# Side-chain swaps in a minibinder against FliJ

Target, the flagellar protein FliJ from Pseudomonadota: MASKAQLETLMDLARRETDDAAKRLGASLKQVEEEKQKHEMLVGFQQEYINKFEAAQVAGITPMAYRNFVAFIDKLDTAVKGQQEMIKHAEYRSEQEKAAWQTSERKRMSYSTLNERADAAALKLENQRDQKAMDEHAARGAFYKR

Starting binder, 77 residues: TKRKEKKKEQAAENGKIVKKKTKFIIKIFRSIADDDDDDDDDGDDDDYGDIRLENDIYIIIILLFMILFLVFFVLSQ

Co-folded model of the target and the binder:
Amino acid sequence: MASKAQLETLMDLARRETDDAAKRLGASLKQVEEEKQKHEMLVGFQQEYINKFEAAQVAGITPMAYRNFVAFIDKLDTAVKGQQEMIKHAEYRSEQEKAAWQTSERKRMSYSTLNERADAAALKLENQRDQKAMDEHAARGAFYKR
Amino acid sequence: TKRKEKKKEQAAENGKIVKKKTKFIIKIFRSIADDDDDDDDDGDDDDYGDIRLENDIYIIIILLFMILFLVFFVLSQ
């Protein structure tokens, strides 16, 4: 049976574990937002470049410039699609960190329950010892009064 | 004068675009540098960090080429 000191140590370790998991979850959620912001900026850059391509075609464009615009628009599309995959990966990682946090929180609550039971048991034992000491004191006094 | 005013306005708009793209590139570079300082990558063979690094490098290379083309067009005027 674990001692009160051992339970308090286990509770402190579980609390630190939960705090660490919460920090990792928070960092993972921040990463999801950062990847989404990268995606939004890339889509904006792609649209700007498409607009410039259309304007150049209206004004008259050489075959070389045409090929360069098409090549860069294609590379931007690849970057946008790659960034979409980064968002998916970041979201999957945040789900894993959430599950890890939930597991550590359940463990912490379990130790908190055991510690509450240990406190109640210790108080009950202390009350029994105090009652026994009072009974012995009264009996001793009656003996001496005889 | 109207043509000069429109050319000046276009140059200012191009400058804002270059500045915005440059800030974005610097942000990505700082993000890469901060990740390289972390040393707690133990026992994980499937490394999301490597895939993200490759993706960020691709983005940086593309944006640098786009900035160079914009600068070339301005200088060749």
């Amino acid at each position: 049976m674990a001692s009160k000191a051992q339970l308090e140590t286990l509770m402190d370790l579980a609390r630190r574990e939960t705090d660490d998991a919460a920090k990792r979850l928070g960092a993972s959620l921040k990463q999801v937002e950062e990847e989404k912001q990268k995606h939004e900026m890339l889509v904006g850059f792609q649209q700007e470049y498409i607009n410039k391509f259309e304007a150049a075609q209206v004004a008259g464009i050489t075959p070389m410039a045409y090929r360069n615009f098409v090549a860069f628009i294609d590379k931007l599309d690849t970057a946008v699609k790659g960034q979409q995959e980064m968002i998916k990966h970041a979201e999957y990682r945040s789900e894993q960190e959430k599950a890890a946090w939930q597991t550590s929180e359940r463990k912490r609550m379990s130790y908190s329950t055991l510690n509450e039971r240990a406190d109640a048991a210790a108080l009950k034992l202390e009350n029994q010892r105090d009652q026994k000491a009072m009974d012995e004191h009264a009996a001793r006094g009656a003996f001496y009064k005889r | 004068t109207k043509r000069k005013e429109k050319k000046k306005e276009q140059a200012a708009e191009n400058g804002k675009i270059v500045k915005k793209k440059t800030k974005f590139i610097i942000k990505i570079f700082r993000s890469i540098a901060d990740d390289d300082d972390d040393d707690d990558d133990d026992g994980d063979d499937d490394d999301y960090g490597d895939i993200r690094l490759e993706n960020d490098i691709y983005i940086i290379i593309i944006l640098l080429f786009m900035i160079l083309f914009l600068v070339f067009f301005v200088l060749s005027q």

The site lay along the target's helices, with hydrophobic residues such as L42, F45, F72 and M86 among charged and polar ones such as K38, E48, K75 and Q83. Two binder helices faced it. All structures and binding outcomes here were computed rather than measured. Each variant was made from, and compared with, the best design so far, called the parent.

## F24W/Y48V/F69M

Binder F24 lay against target K38, M41, L42 and F45, Y48 against H89 and R93, and F69 against F72. Together, the swaps greatly weakened predicted binding. No reliable complex emerged, leaving the cause open.

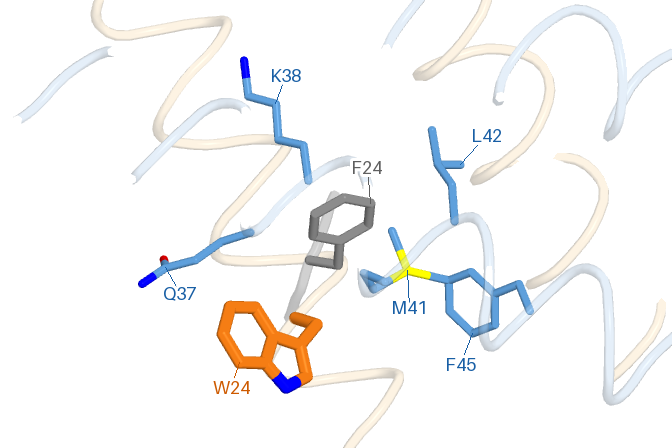
F24W near target K38, M41, L42 and F45, with the old side chain gray, the new orange and target residues blue. In every panel, a dashed line is a polar contact in that particular model; some don't hold up in repeat predictions, and the text doesn't count them.

## Y48H/N55S/D56W

Besides Y48, this variant changed binder N55, hydrogen-bonded to target Q83, and D56, salt-bridged to K38. The change sharply decreased predicted affinity. The binder's placement was uncertain, but giving up both polar links may have hurt.

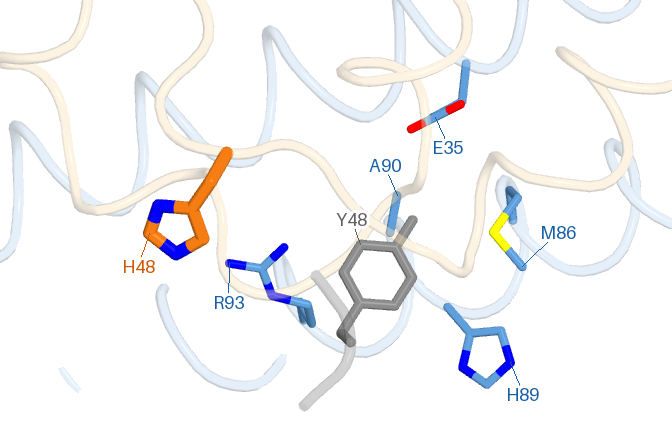
Y48H, overlaid on the parent's pose, near target H89 and R93.

## K21R/N55S/I62Y

Binder K21 touched target F45, N55 bonded to Q83, and I62 rested on K75 and L76. The model expected binding to fall steeply and gave no dependable pose. Tyrosine may have been too bulky at 62.

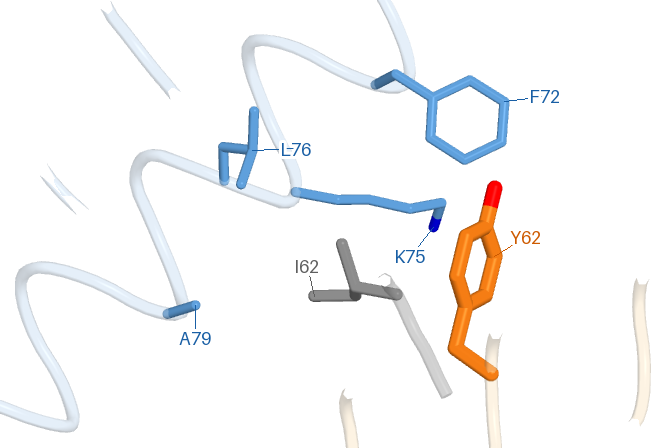
I62Y, overlaid on the parent's pose, near target K75 and L76.

## K20H/F24Y/I62Q

Binder K20 touched target M41, while F24 and I62 met largely nonpolar surfaces. Introducing these swaps greatly decreased predicted affinity. The pose was unresolved, though burying a hydroxyl or amide without a partner could have been costly.

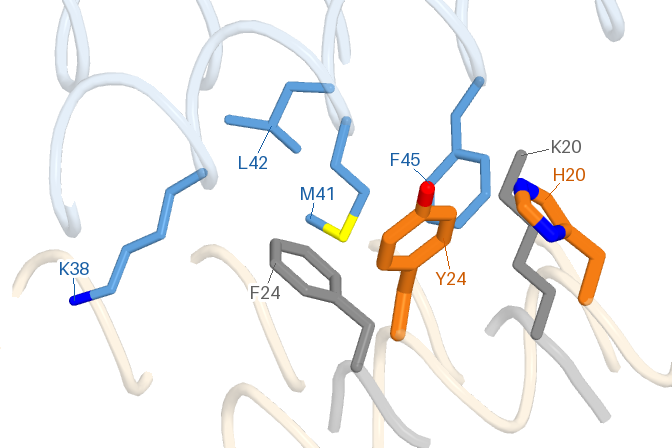
F24Y and K20H near target M41, L42 and F45.

## K20R/I28V/I62M

Binder K20 lay on target M41, I28 grazed K38, and I62 met K75 and L76. Predicted affinity was reduced. Yet R20 formed a salt bridge with target E48, V28 settled against K38, and M62 kept isoleucine's partners, so the contacts did not explain the loss.

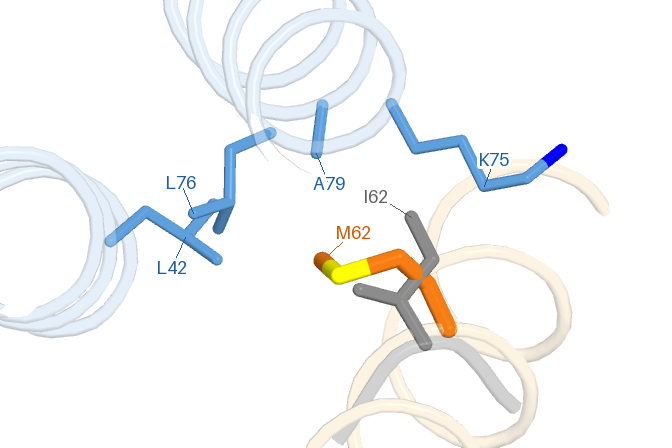
I62M near target K75 and L76.

## I17A/Y48R/L70R

Binder I17 brushed target E48 and K52, L70 brushed K52, and Y48 lay against H89 and R93. The swaps severely weakened modelled binding. No trustworthy pose remained, but the new arginines may have been repelled by target R93 and K52.

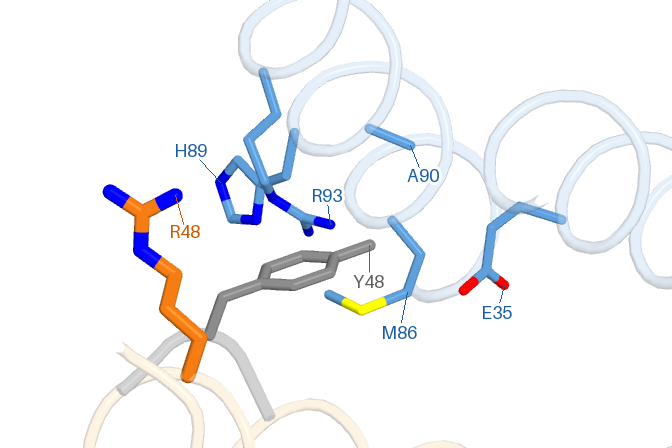
Y48R near target H89 and R93.

## F24Y/I59T/M66R

Binder F24 and I59 both touched target L42, and M66 nestled against Y49, F72 and L76. The change markedly decreased predicted affinity. The model could not place the binder reliably; polar or charged groups probably suited this hydrophobic stretch poorly.

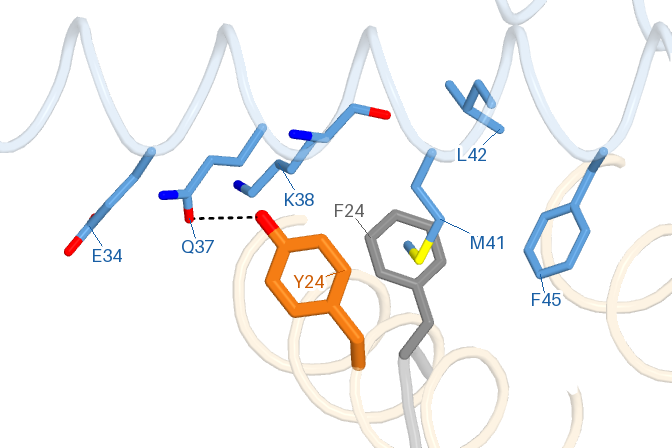
F24Y near target K38, M41, L42 and F45.

## I51L/I62V/F65E

Binder I51 touched target M86, I62 touched K75 and L76, and F65 touched F72. The model expected binding to rise, and this variant became the parent.

L51 now reached target H89 as well, and the smaller V62 kept its partners. E65 stayed against F72 and added a salt bridge to K75. Binder Y48 gained a hydrogen bond to target Q31, while K27 lost its bond to Q37. Better packing or charge pairing may have helped, but no swap was isolated.

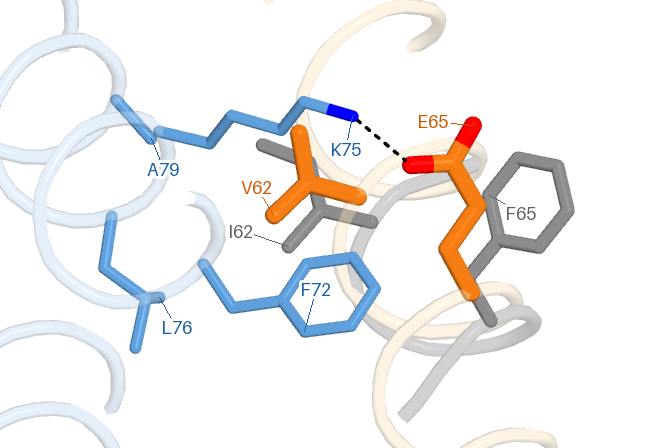
I62V and F65E near target F72, K75 and L76.

## K20R/F69N/F73Y

In the new parent, binder K20 touched target M41 and F45 and paired with E48. Binder F69 met target Y49, N68, F69 and F72, and F73 met A65 and F69. Introducing the swaps increased predicted affinity, and all were carried forward.

R20 kept the salt bridge and the F45 contact, N69 touched only F72, and Y73 had no lasting partner. The gain came despite this thinner packing and had no evident explanation. K20R had also appeared in a losing variant, so its own effect was unclear.

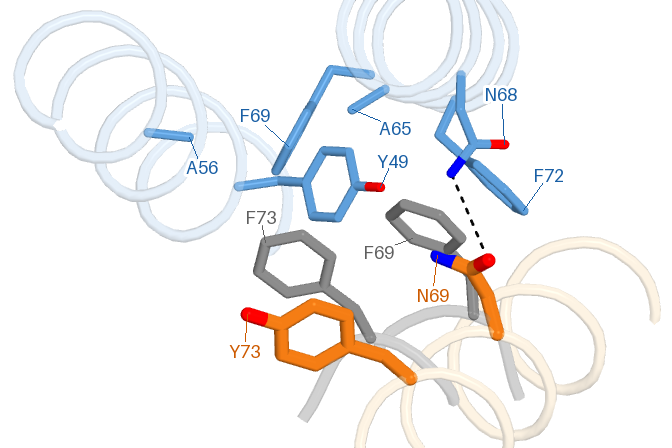
F69N and F73Y near target Y49, A65, F69 and F72.

## R20I/F24H/D56E

Binder R20 paired with target E48, F24 spanned K38, M41, L42 and F45, and D56 paired with K38. Predicted affinity was greatly reduced.

I20 lost steady contact, and H24 retained only F45. E56 kept the salt bridge but sat near the like-charged target E35. Lost packing, the lost E48 pairing and repulsion could each have contributed.

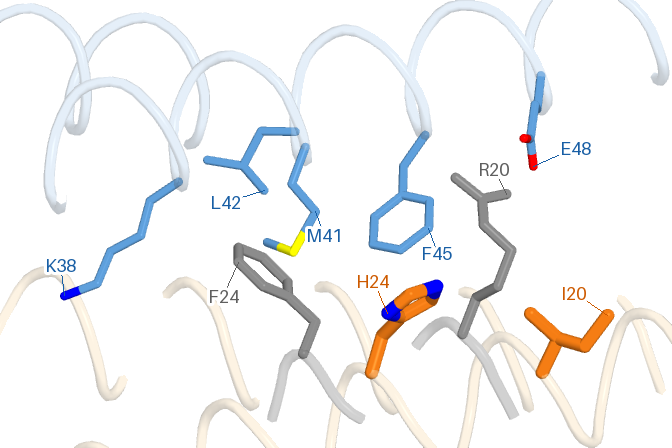
F24H and R20I near target M41, L42, F45 and E48.

## S31A/Y48V/N55Q

Binder S31 had no steady partner. Y48 hydrogen-bonded to target Q31 and E35 and lay against H89, A90 and R93, while N55 bonded to Q83. The swaps weakened predicted binding.

A31 stayed clear of the target, and Q55 kept the Q83 bond while adding another to the backbone of A79. V48 held none of tyrosine's contacts, making that short, nonpolar side chain the likeliest cause.

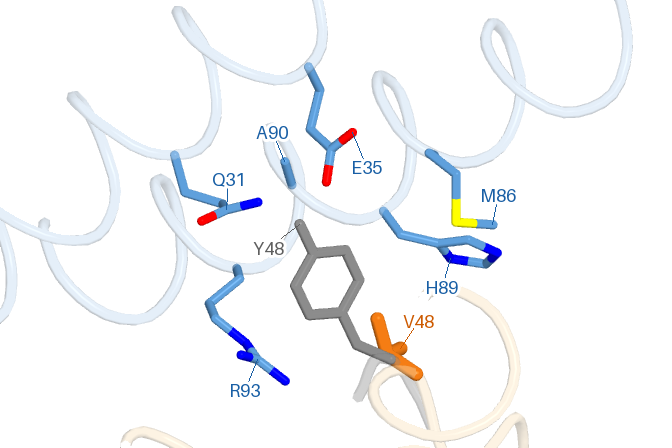
Y48V near target Q31, E35, H89 and R93.

## D35R

Binder D35, in the first helix, had no persistent target contact. The change left predicted affinity about the same, and the parent stayed. R35 found no partner either, which probably made the charge reversal harmless.

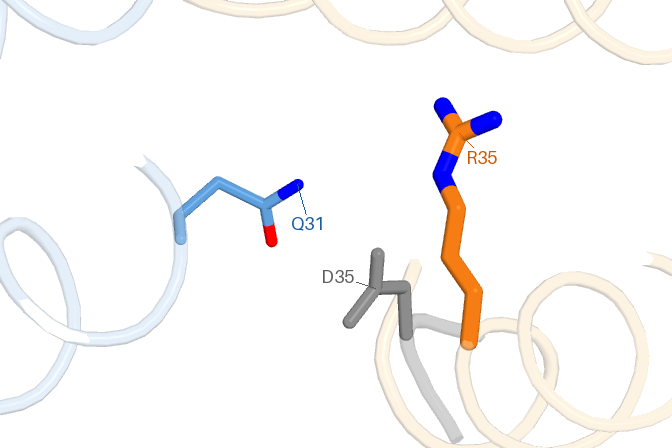
D35R with target Q31.

## K21V

Binder K21 rested against target F45. For this lone swap, the model expected binding to rise, and the variant became the parent.

V21 kept that contact, and a compact hydrophobic group may have suited the ring better than a flexible, charged one. Further along the helix, binder E13 and N14 engaged target K52, and I17 met E48. The second helix gave up some contacts with K75 and L76, suggesting a small shift in fit.

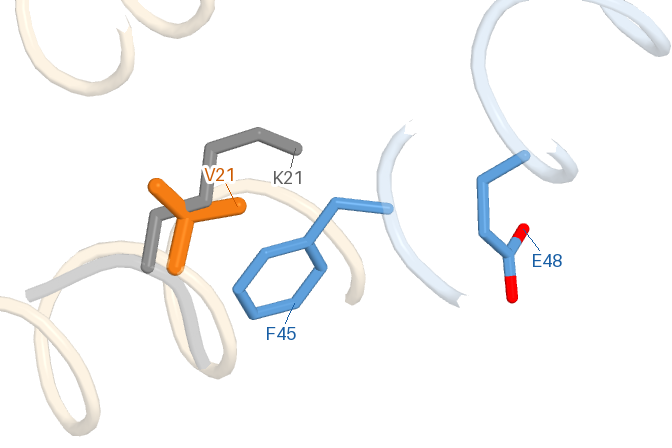
K21V near target F45 and E48.

## K6A

Binder K6, near the start of the first helix, made no steady target contact. Introducing alanine left predicted affinity essentially unchanged, and the swap was not kept. A6 likewise stayed outside the interface.

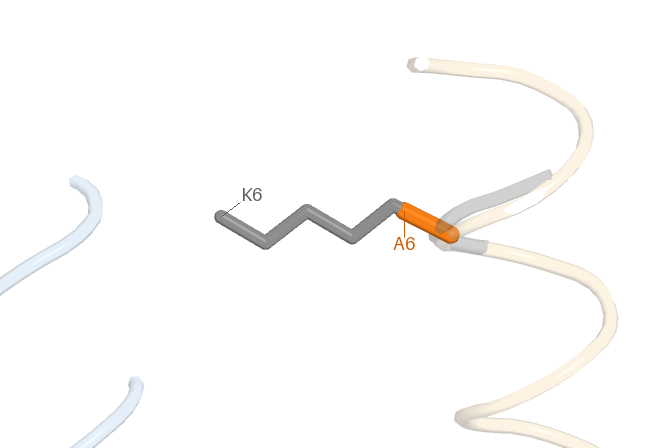
K6A, with no target residue close enough to draw.

## I17R/R20L/N55S

Binder I17 touched target E48, R20 formed a salt bridge with it, and N55 bonded to Q83. Predicted affinity was reduced.

R17 took over the E48 pairing but came close to the positive target K52, which lost its salt bridge to binder E13. L20 only skimmed F45, and S55 touched M86 without bonding to Q83. Repulsion and the lost polar links were plausible causes.

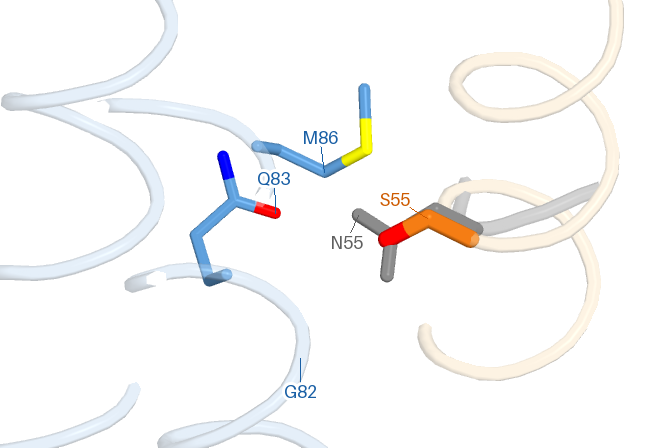
N55S near target G82, Q83 and M86.

## N14V/S31D/E65P

Binder N14 hydrogen-bonded to target K52, S31 had no partner, and E65 touched F72 and paired with K75. The swaps left predicted binding about as it was, and the parent stayed.

V14 only grazed K52, D31 remained free, and P65 kept just the F72 contact. Proline usually strains a helix, so the tolerance was surprising. The lost polar links may have been dispensable, or offset by new packing such as binder L70 on target K52.

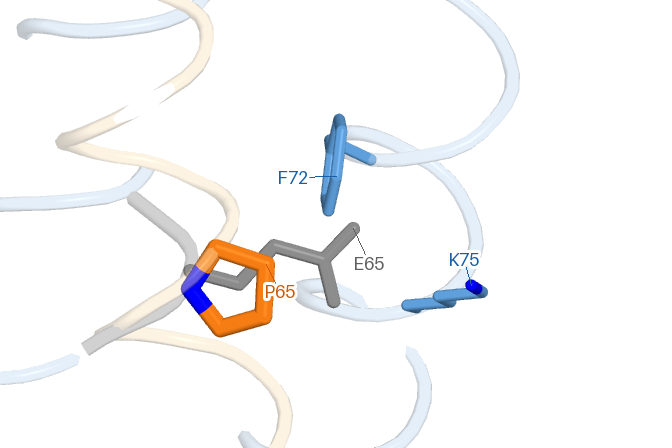
E65P near target F72 and K75.

## The resulting design

The best design was the K21V variant, carrying K20R/K21V/I51L/I62V/F65E/F69N/F73Y relative to the start. Its predicted binding was far better than the starting binder's, and its interface was modelled with confidence. In this complex, binder N69 hydrogen-bonded to target Y49, and Y73 rested on target A56 and F69.

Final sequence: TKRKEKKKEQAAENGKIVKRVTKFIIKIFRSIADDDDDDDDDGDDDDYGDLRLENDIYIIIVLLEMILNLVFYVLSQ

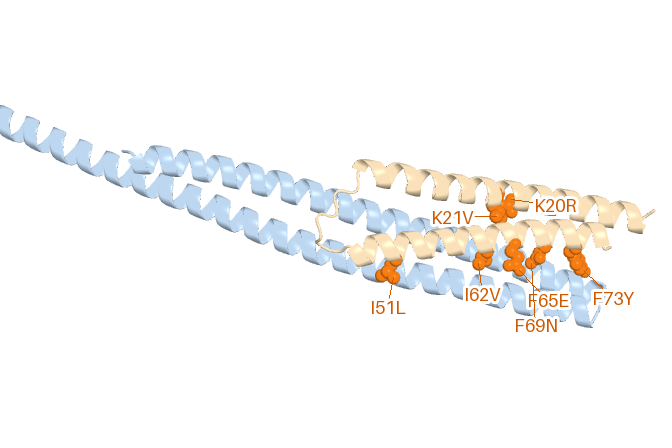
The final complex, with the target pale blue, the binder pale orange and changed side chains as orange spheres.

## What FliJ wants from a binder

The predictions favored hydrophobic cover over target L42, F45, Y49, F72 and L76, supplied by binder V21, F24, I59, V62, L63, M66 and L70. Valine at 21 was the only improvement traced to a single swap. At 62, valine appeared in a winning variant, whereas tyrosine, glutamine and methionine appeared in losing ones.

Around that core, the predictions favored a tyrosine at binder 48 bridging target Q31, E35, H89 and R93, leucine at 51 against M86, and an amide at 55 for Q83. Opposite charges paired binder R20 with target E48 and binder D56 with target K38. Binder E65 also paired with target K75, though that link seemed less important.

Every variant that replaced binder F24, Y48 or N55 fared worse, always alongside other swaps. Binder positions 6 and 35, and apparently 31, tolerated change. The predictions argued against polar groups in the hydrophobic core, positive charges beside target K52 or R93, and a longer acidic side chain near target E35.